# Side-chain preferences at the interface between a nanobody and a GNAT family acetyltransferase

## The starting complex

The starting design was a nanobody (VHH) of 122 residues, modelled against a surface of loops, strands and helices on a GNAT family N-acetyltransferase from Rhodanobacteraceae.

Target sequence: MTGPADKGLEAADRAGLEAAHVRLLAEARYRASIYLPVMEPGVLDSDAALAELRRLATSGRHARIRILTHDANRAHREGHRLLALVQRLPTAVAIRVPTDETHLHYPSAFTTADDAGAYLFRPVFSRFEAEGSLDAPGQTSRLLAYFDEVWERSEAAWEIRPLGI

Starting nanobody: QVQLQESGGGSVQPGGSLTLSCAASGYTFSTGATGWFRQAPGKENEGVAAIDNALGITTYADSVKGRFTISRDNAKDTVYLRMNSLKPEDTAIYYCASEYMSALRGAIESYWGQGTQVTVSS

Predicted starting complex, target first:
Amino acid sequence: MTGPADKGLEAADRAGLEAAHVRLLAEARYRASIYLPVMEPGVLDSDAALAELRRLATSGRHARIRILTHDANRAHREGHRLLALVQRLPTAVAIRVPTDETHLHYPSAFTTADDAGAYLFRPVFSRFEAEGSLDAPGQTSRLLAYFDEVWERSEAAWEIRPLGI
Amino acid sequence: QVQLQESGGGSVQPGGSLTLSCAASGYTFSTGATGWFRQAPGKENEGVAAIDNALGITTYADSVKGRFTISRDNAKDTVYLRMNSLKPEDTAIYYCASEYMSALRGAIESYWGQGTQVTVSS
């Protein structure tokens, strides 16, 4: 996807990926949807990213941040900083874990801002590469349609279960 | 067992075309991701193209943009790489690879085919 240089998002390393997330989230006015199959350290984990998410979550009564991850117990045990936001702001920030076995194999990660706005997509086979746009309503809607499909077949993770037995 | 089987390799002249296929089995193809990689003699593997099978989102190496097209057919559990305007530097063994999230381990798992040779020579 190519557009004006001011609208494109690209990342090729860890610092660039976090900067692209911060830039995306700064554009969010009422909604962010975050699909992170693994909530790994250093992704959406910086002071700057969390500050944008807190701004969004406290921006109004309709603000919503939705997070999908495949293993919330692991994220909790490893201390991922997004979980503190979920715990402190539960009316605006929700986290769910997919229950459908097919969805639990999905390997890509992405974040969208607002319904017809902006996205950042992290393809597989690369750890910190990403591409996206601050103005791509078609692609954003496509990602949101998949996010919503998974979200509707997911359970709340407000109670962290031990891993295994 | 996860299996990936490449086909469609061969020899062509510069400017020619080939289409590679990668047939997958042993996992849920429609939710994984598939990539093509290549290795020329004496070089490391390089990524060529990848597709997110669920969403159909594609990525390409700069060296092949505009010349190669990756696509998938979820009904056949198959990914294709259509290679046009082939150049001698495209000569390599081409590998299909699949990645998906292991729900039990919370980790990306990778599976690789055995490779198919593409040779571009005048």

All structures and effects described here came from computation, and none was measured by experiment. Residues are numbered sequentially along each chain rather than by an antibody scheme.

The nanobody's CDR2 placed D52 in hydrogen bonds with target Y106 and S108, while its A54, L55 and I57 covered target Y106, F121, L143 and Y146. In CDR3, Y100 and M101 lay against target H105, with which M101 also paired backbone to backbone. Framework residues F37 and A50 joined CDR3 residues A97 and E99 around target F125, and T31 of CDR1 met target T102.

Each design was made by replacing residues in the best binder so far, called the current lead, and was compared with it.

## Contacts of the three CDRs

T28N was predicted to leave the binder about as potent at binding the target as the starting design. Threonine and asparagine both only grazed target T102, suggesting that this CDR1 position contributed little. A hydrogen bond from binder E99 to the backbone of target F125 disappeared without evident cost. The replacement was not kept.

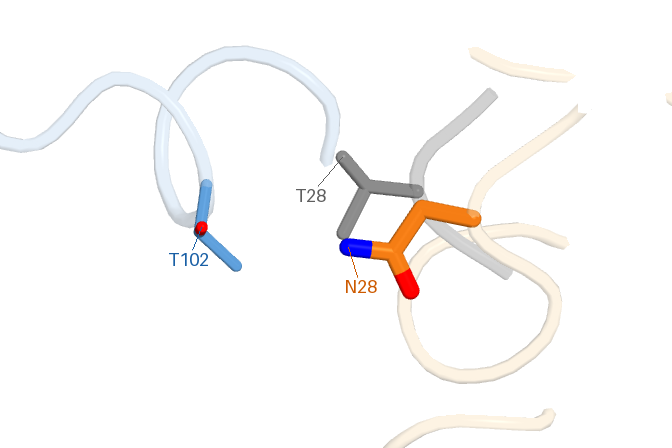
T28N beside target T102, with the old side chain in gray, the new one in orange and the target in blue. Throughout, dashed lines are the polar contacts of just the one model drawn; the text follows the consensus of the predictions, so the two can differ.

The binder with I57E was computed to be a far weaker hit than the current lead. The CDR2 isoleucine had rested on target F121 and L143, whereas the variant could not be placed on the target with confidence. A carboxylate is costly to bury against nonpolar side chains, which probably explains the loss, and isoleucine stayed.

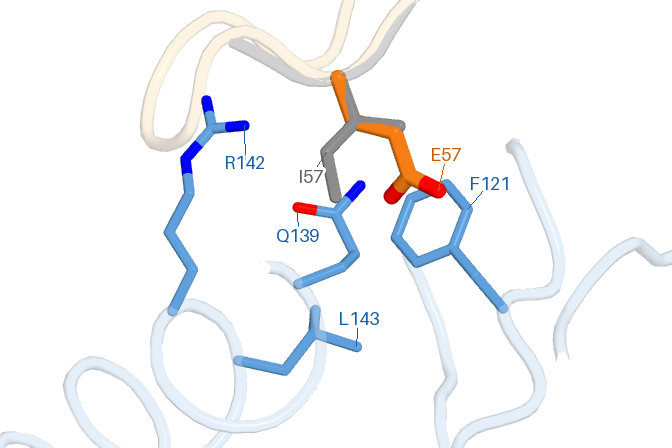
I57E laid onto the earlier design's pose, with target F121, Q139, R142 and L143.

The modelled complex suggested that Y100L greatly tightened binding. Leucine lay against target H105, as tyrosine had, and the contacts that changed were elsewhere. Framework F37 reached target R127 and F128, and framework N45 formed a hydrogen bond to that arginine, although binder E99 lost its bond to the backbone of target F125. The smaller side chain may have let the nanobody settle with its framework closer to the target. This design became the current lead.

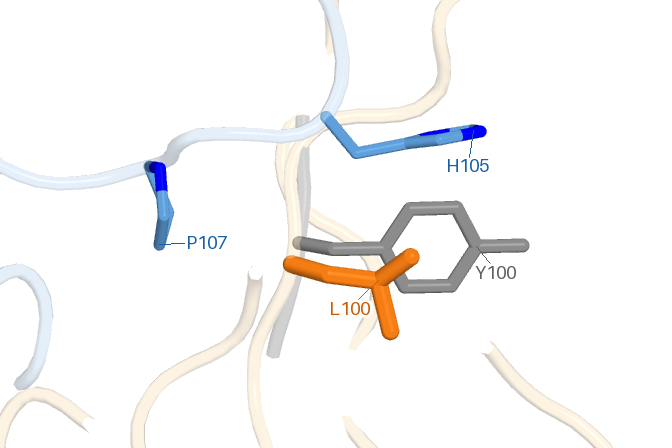
Y100L with target H105 and P107.

## The framework face and its neighbouring loops

Relative to the current lead, the combination of A50P, S98M and G106P was predicted to bind worse. In CDR3, P106 kept the backbone hydrogen bond to target R74 and added contact with target D71, while M98 found no stable partner. Framework P50 still touched target F125 but no longer target F128, and the contacts recently gained by binder F37 and N45 vanished. Weaker framework engagement was a plausible cause, though no single replacement could be blamed. None was kept.

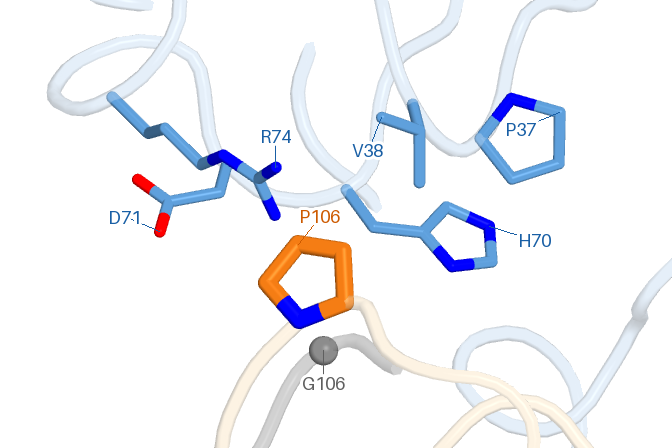
G106P with target P37, V38, H70, D71 and R74.

With A33V, T34I, A50F and I108Y together, predicted affinity diminished. Binder V33 and F50 shifted from target F125 to target P107 and V124 respectively, and binder I34 made no lasting contact. Binder Y108 spread over target P107, F125 and S126, but the framework lost target F128 and its hydrogen bond to target R127. Binder D62 also came near the like charge of target E10. The added bulk may have displaced the nanobody, and the design was set aside.

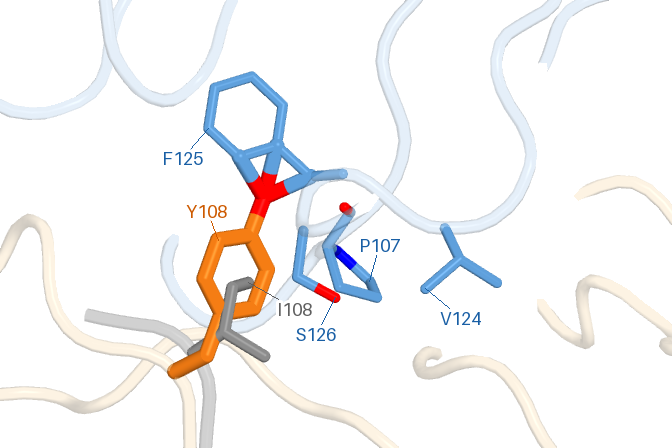
I108Y with target P107, V124, F125 and S126.

Modelled binding by the T31N variant resembled that of the current lead. Asparagine preserved the CDR1 contact with target T102 and added a hydrogen bond to its backbone, while binder L55 gained target F110 and L143. These additions brought no clear advantage, perhaps in part because a new hydrogen bond often just replaces one to water. Threonine was retained.

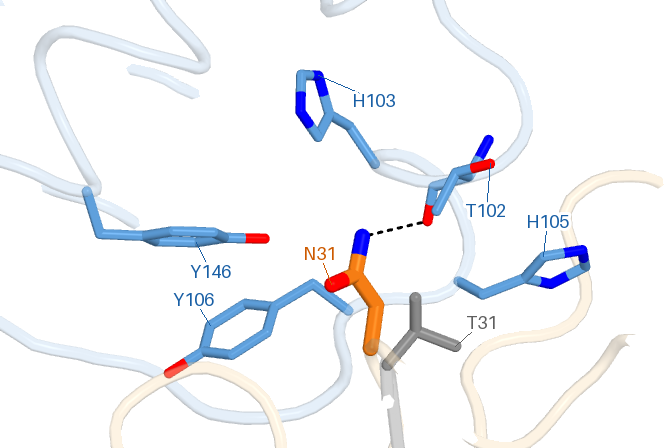
T31N with target T102, H103, H105, Y106 and Y146.

I57F, E99Y and S102E were together expected to render the binder far less potent at binding. Binder F57 extended its reach to target Y119 and Q139, and binder E102, like the serine before it, had no steady partner. Binder Y99, however, kept target V124 while losing target F125, and the F37 and N45 framework contacts with target R127 and F128 broke. Those losses apparently outweighed the wider CDR2 footprint, and the design was dropped.

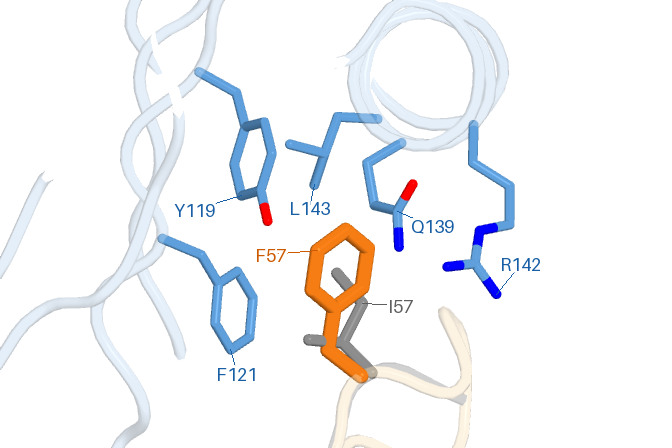
I57F with target Y119, F121, Q139, R142 and L143.

The binder carrying G32W, A97Y and G106W was predicted to be a far weaker hit, and no reliable pose emerged. Binder G32 and A97 had only brushed target P107 and F125 respectively, and binder G106 had bonded to target R74 through its backbone. Light contact need not mean spare room, and large aromatics at these small residues may have crowded the interface or distorted the loops. The current lead stood.

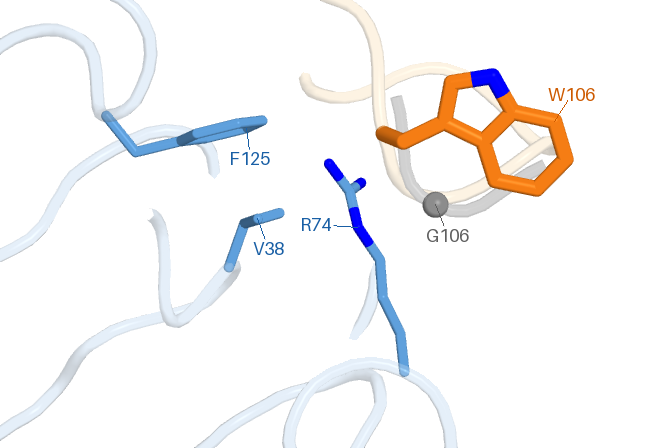
G106W with target V38, R74 and F125.

Modelling suggested that G32I, A50R, E99L and L100S together greatly loosened binding, leaving the variant's position uncertain. In the current lead, A50 had fitted against target F125 and F128, E99 against target V124 and F125, and L100 against target H105. A long, charged arginine would seem ill suited to the aromatic pair, and serine offers little nonpolar surface, but the individual effects could not be separated. All four were discarded.

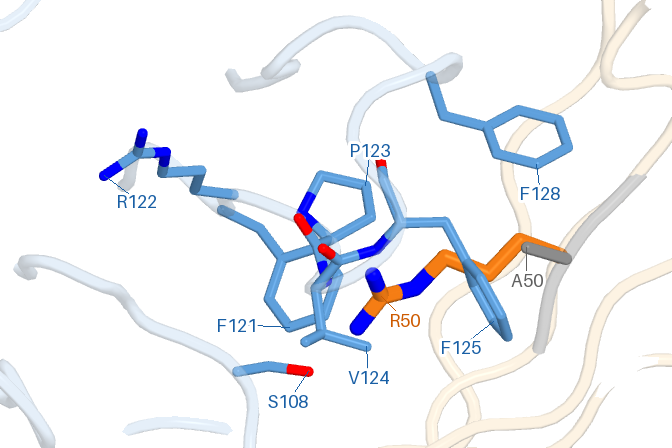
A50R laid onto the earlier design's pose, with target S108, F121, R122, P123, V124, F125 and F128.

## CDR3 against target V124 and F125

Relative to the current lead, E99F alone was predicted to bind worse and was not adopted. Phenylalanine touched target V124 and F125 as glutamate had, and binder L55 gained target F110 and F121. Yet binder F37 and N45 lost their hold on target R127 and F128. A ring that suited its nonpolar neighbours may thus have disturbed the wider fit in this background.

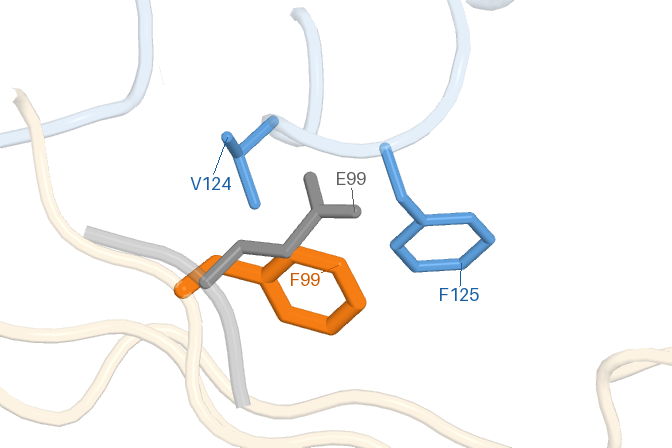
E99F with target V124 and F125.

For E99N, computed affinity fell far below that of the current lead, so glutamate remained. Asparagine also contacted target V124 and F125, and the same framework contacts were lost. The contacts did not explain why this penalty was larger, although a short polar amide may cover nonpolar groups less well than a ring or the methylenes of glutamate.

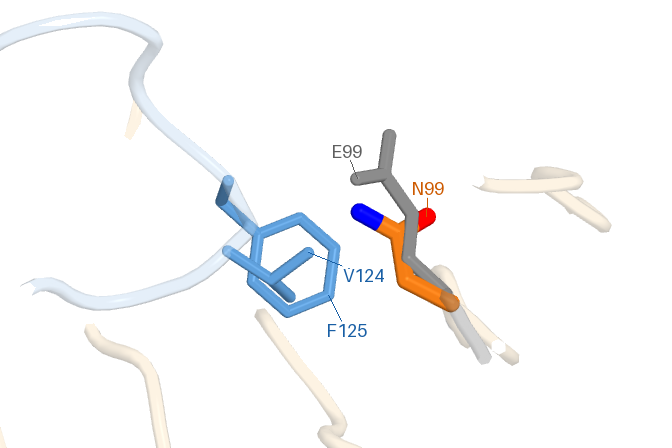
E99N with target V124 and F125.

## The target's H105 loop and adjoining surfaces

Predicted binding by the variant with I57F, L100P and S102G trailed far behind that of the current lead. No dependable complex was obtained, so the fate of the contacts from binder I57 to target F121 and L143, and from binder L100 to target H105, was unknown. Proline restricts a backbone and glycine frees it, so together they may have upset the pairing of the intervening M101 with target H105. The design was not pursued.

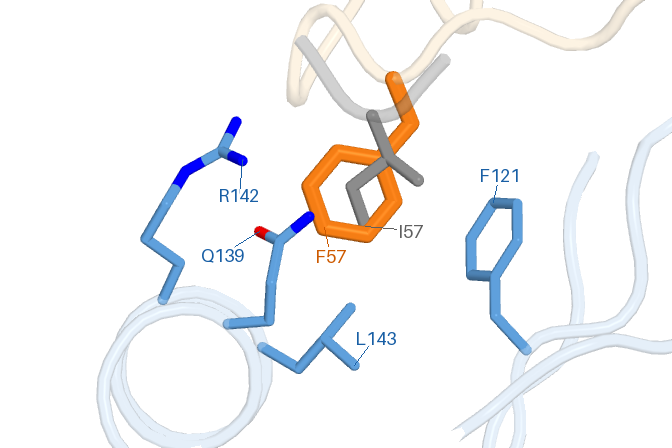
I57F with target F121, Q139, R142 and L143.

G32F, A50D, L100F and A103Q were computed to make the binder far less potent at binding, again without a trustworthy pose. Binder G32 and A103 had made only glancing contact. Aspartate put a charge where binder A50 had met target F125 and F128, and phenylalanine returned a ring to the position beside target H105. Either change, or the bulk at binder position 32, could have been responsible, and nothing was carried forward.

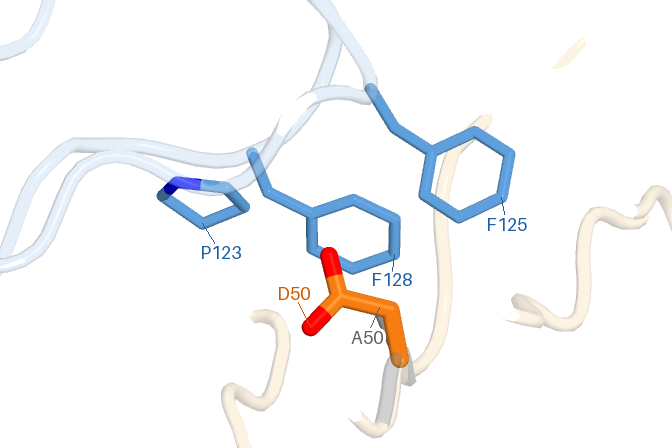
A50D laid onto the earlier design's pose, with target P123, F125 and F128.

The binder with G32S, L100M and M101Y was a stronger predicted hit and became the current lead. Binder Y101 preserved the backbone hydrogen bonding to target H105 and the contact with target V38, exchanging target P37 and P107 for target H70. Binder S32 and M100 touched the target only lightly. Elsewhere, binder A33 and A97 closed on target V124 and F125, the backbone bond to target R74 passed from binder G106 to R105, and CDR2 lost some contact. Tyrosine may suit a site flanked by histidines, but its contribution was not isolated.

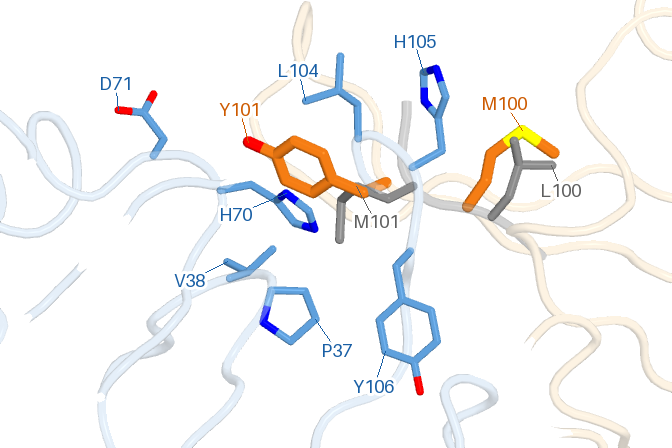
M101Y and L100M with target P37, V38, H70, D71, L104, H105 and Y106.

## CDR2 against target Y106 and Y146

The modelling indicated that T31V, D52R and M100W greatly loosened binding, and the variant found no convincing placement. Binder D52 had hydrogen-bonded to target Y106 and S108, an arrangement that the longer, oppositely charged arginine was unlikely to reproduce. Valine also removed a hydroxyl beside target T102, and tryptophan added bulk near target H105, so the cause remained uncertain. The current lead was unchanged.

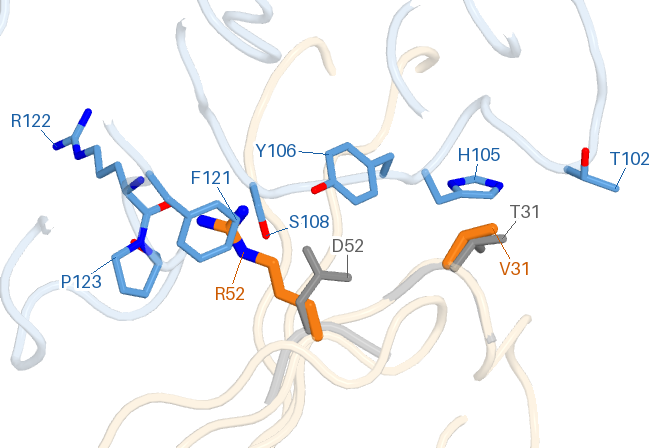
D52R and T31V laid onto the earlier design's pose, with target T102, H105, Y106, S108, F121, R122 and P123.

Relative to the current lead, the design with N53G, A54V and M100Y was expected to bind far worse. Binder position 53 had no steady partner before or after, binder V54 added target Y146, and binder Y100 leaned on target H105. However, binder D52 no longer lay closely against target Y106, and binder Y101 lost a backbone hydrogen bond to target H105. The larger side chains may have unsettled these neighbours, consistent with the earlier benefit of removing tyrosine from position 100. The design was rejected.

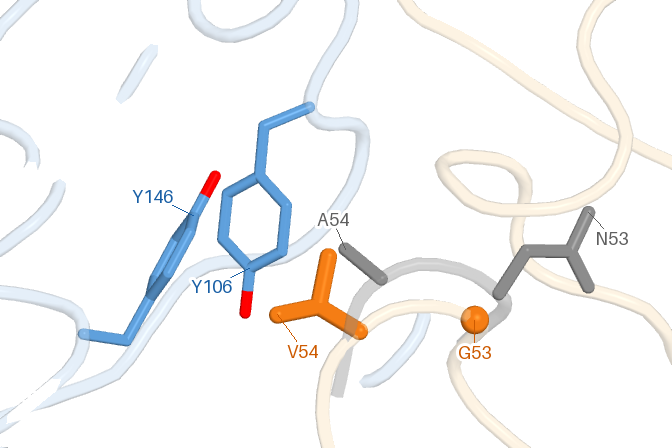
A54V and N53G with target Y106 and Y146.

With L55I, E99F, A103P and L104R, predicted affinity improved over the current lead, and all four were kept. Where binder L55 had met only target Y146, I55 nestled among target F110, R142, L143 and Y146, and its backbone hydrogen-bonded to that arginine. Binder P103 gained target H105, while binder R104 had no stable partner. Binder F99 moved from target F125 to V124, and binder A97 and R105 lost their contacts with target F125 and R74. Because E99F alone had been unfavourable, the gain probably depended on its companions or on the altered background.

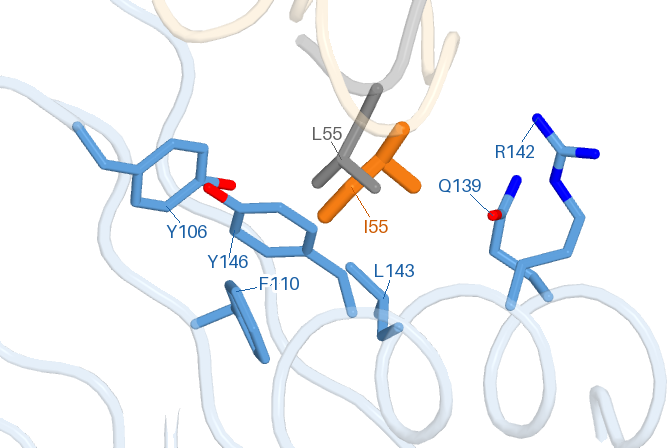
L55I with target Y106, F110, Q139, R142, L143 and Y146.

## The interface as a whole

This last design was the best overall, with a confidently modelled interface and predicted binding far better than at the start. It differed from the starting nanobody by G32S, L55I, E99F, Y100M, M101Y, A103P and L104R.

Final nanobody: QVQLQESGGGSVQPGGSLTLSCAASGYTFSTSATGWFRQAPGKENEGVAAIDNAIGITTYADSVKGRFTISRDNAKDTVYLRMNSLKPEDTAIYYCASFMYSPRRGAIESYWGQGTQVTVSS

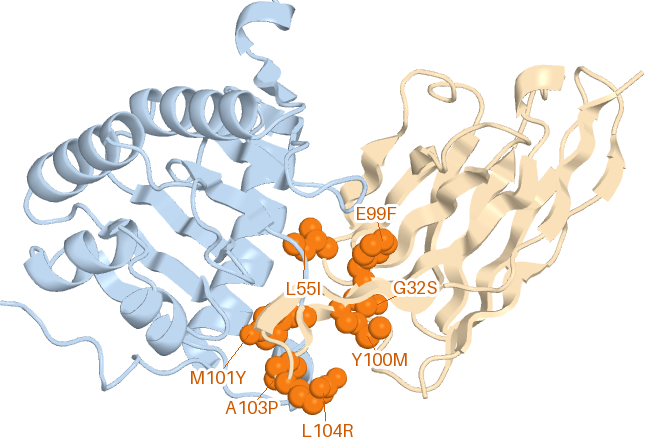
The final complex, with the target in pale blue, the binder in pale orange and the side chains that differ from the start as orange spheres.

The predictions favoured a binder that engaged three adjoining patches. In CDR2, they favoured aspartate at 52 to accept hydrogen bonds from target Y106 and S108, a small residue at 54, and branched aliphatic residues at 55 and 57 to cover target F110, F121, L143 and Y146. In CDR3, they favoured leucine or methionine at 100, with tyrosine at 101 lying against target P37, V38 and H70 while its backbone paired with target H105. Around target F125, they favoured keeping framework F37 and a small alanine at 50. Several weaker designs lost framework contact with target R127 and F128, although it was not among the final design's main contacts.

The clearest replacements to avoid, each tested alone, were glutamate at binder position 57 and asparagine at 99, and tyrosine at 100 fared far worse than leucine. Phenylalanine at 99 depended on context. On the weaker evidence of combined replacements, the predictions also disfavoured charge or bulk at binder position 50, large residues at 32, arginine at 52, phenylalanine at 57, and proline or other aromatics at 100.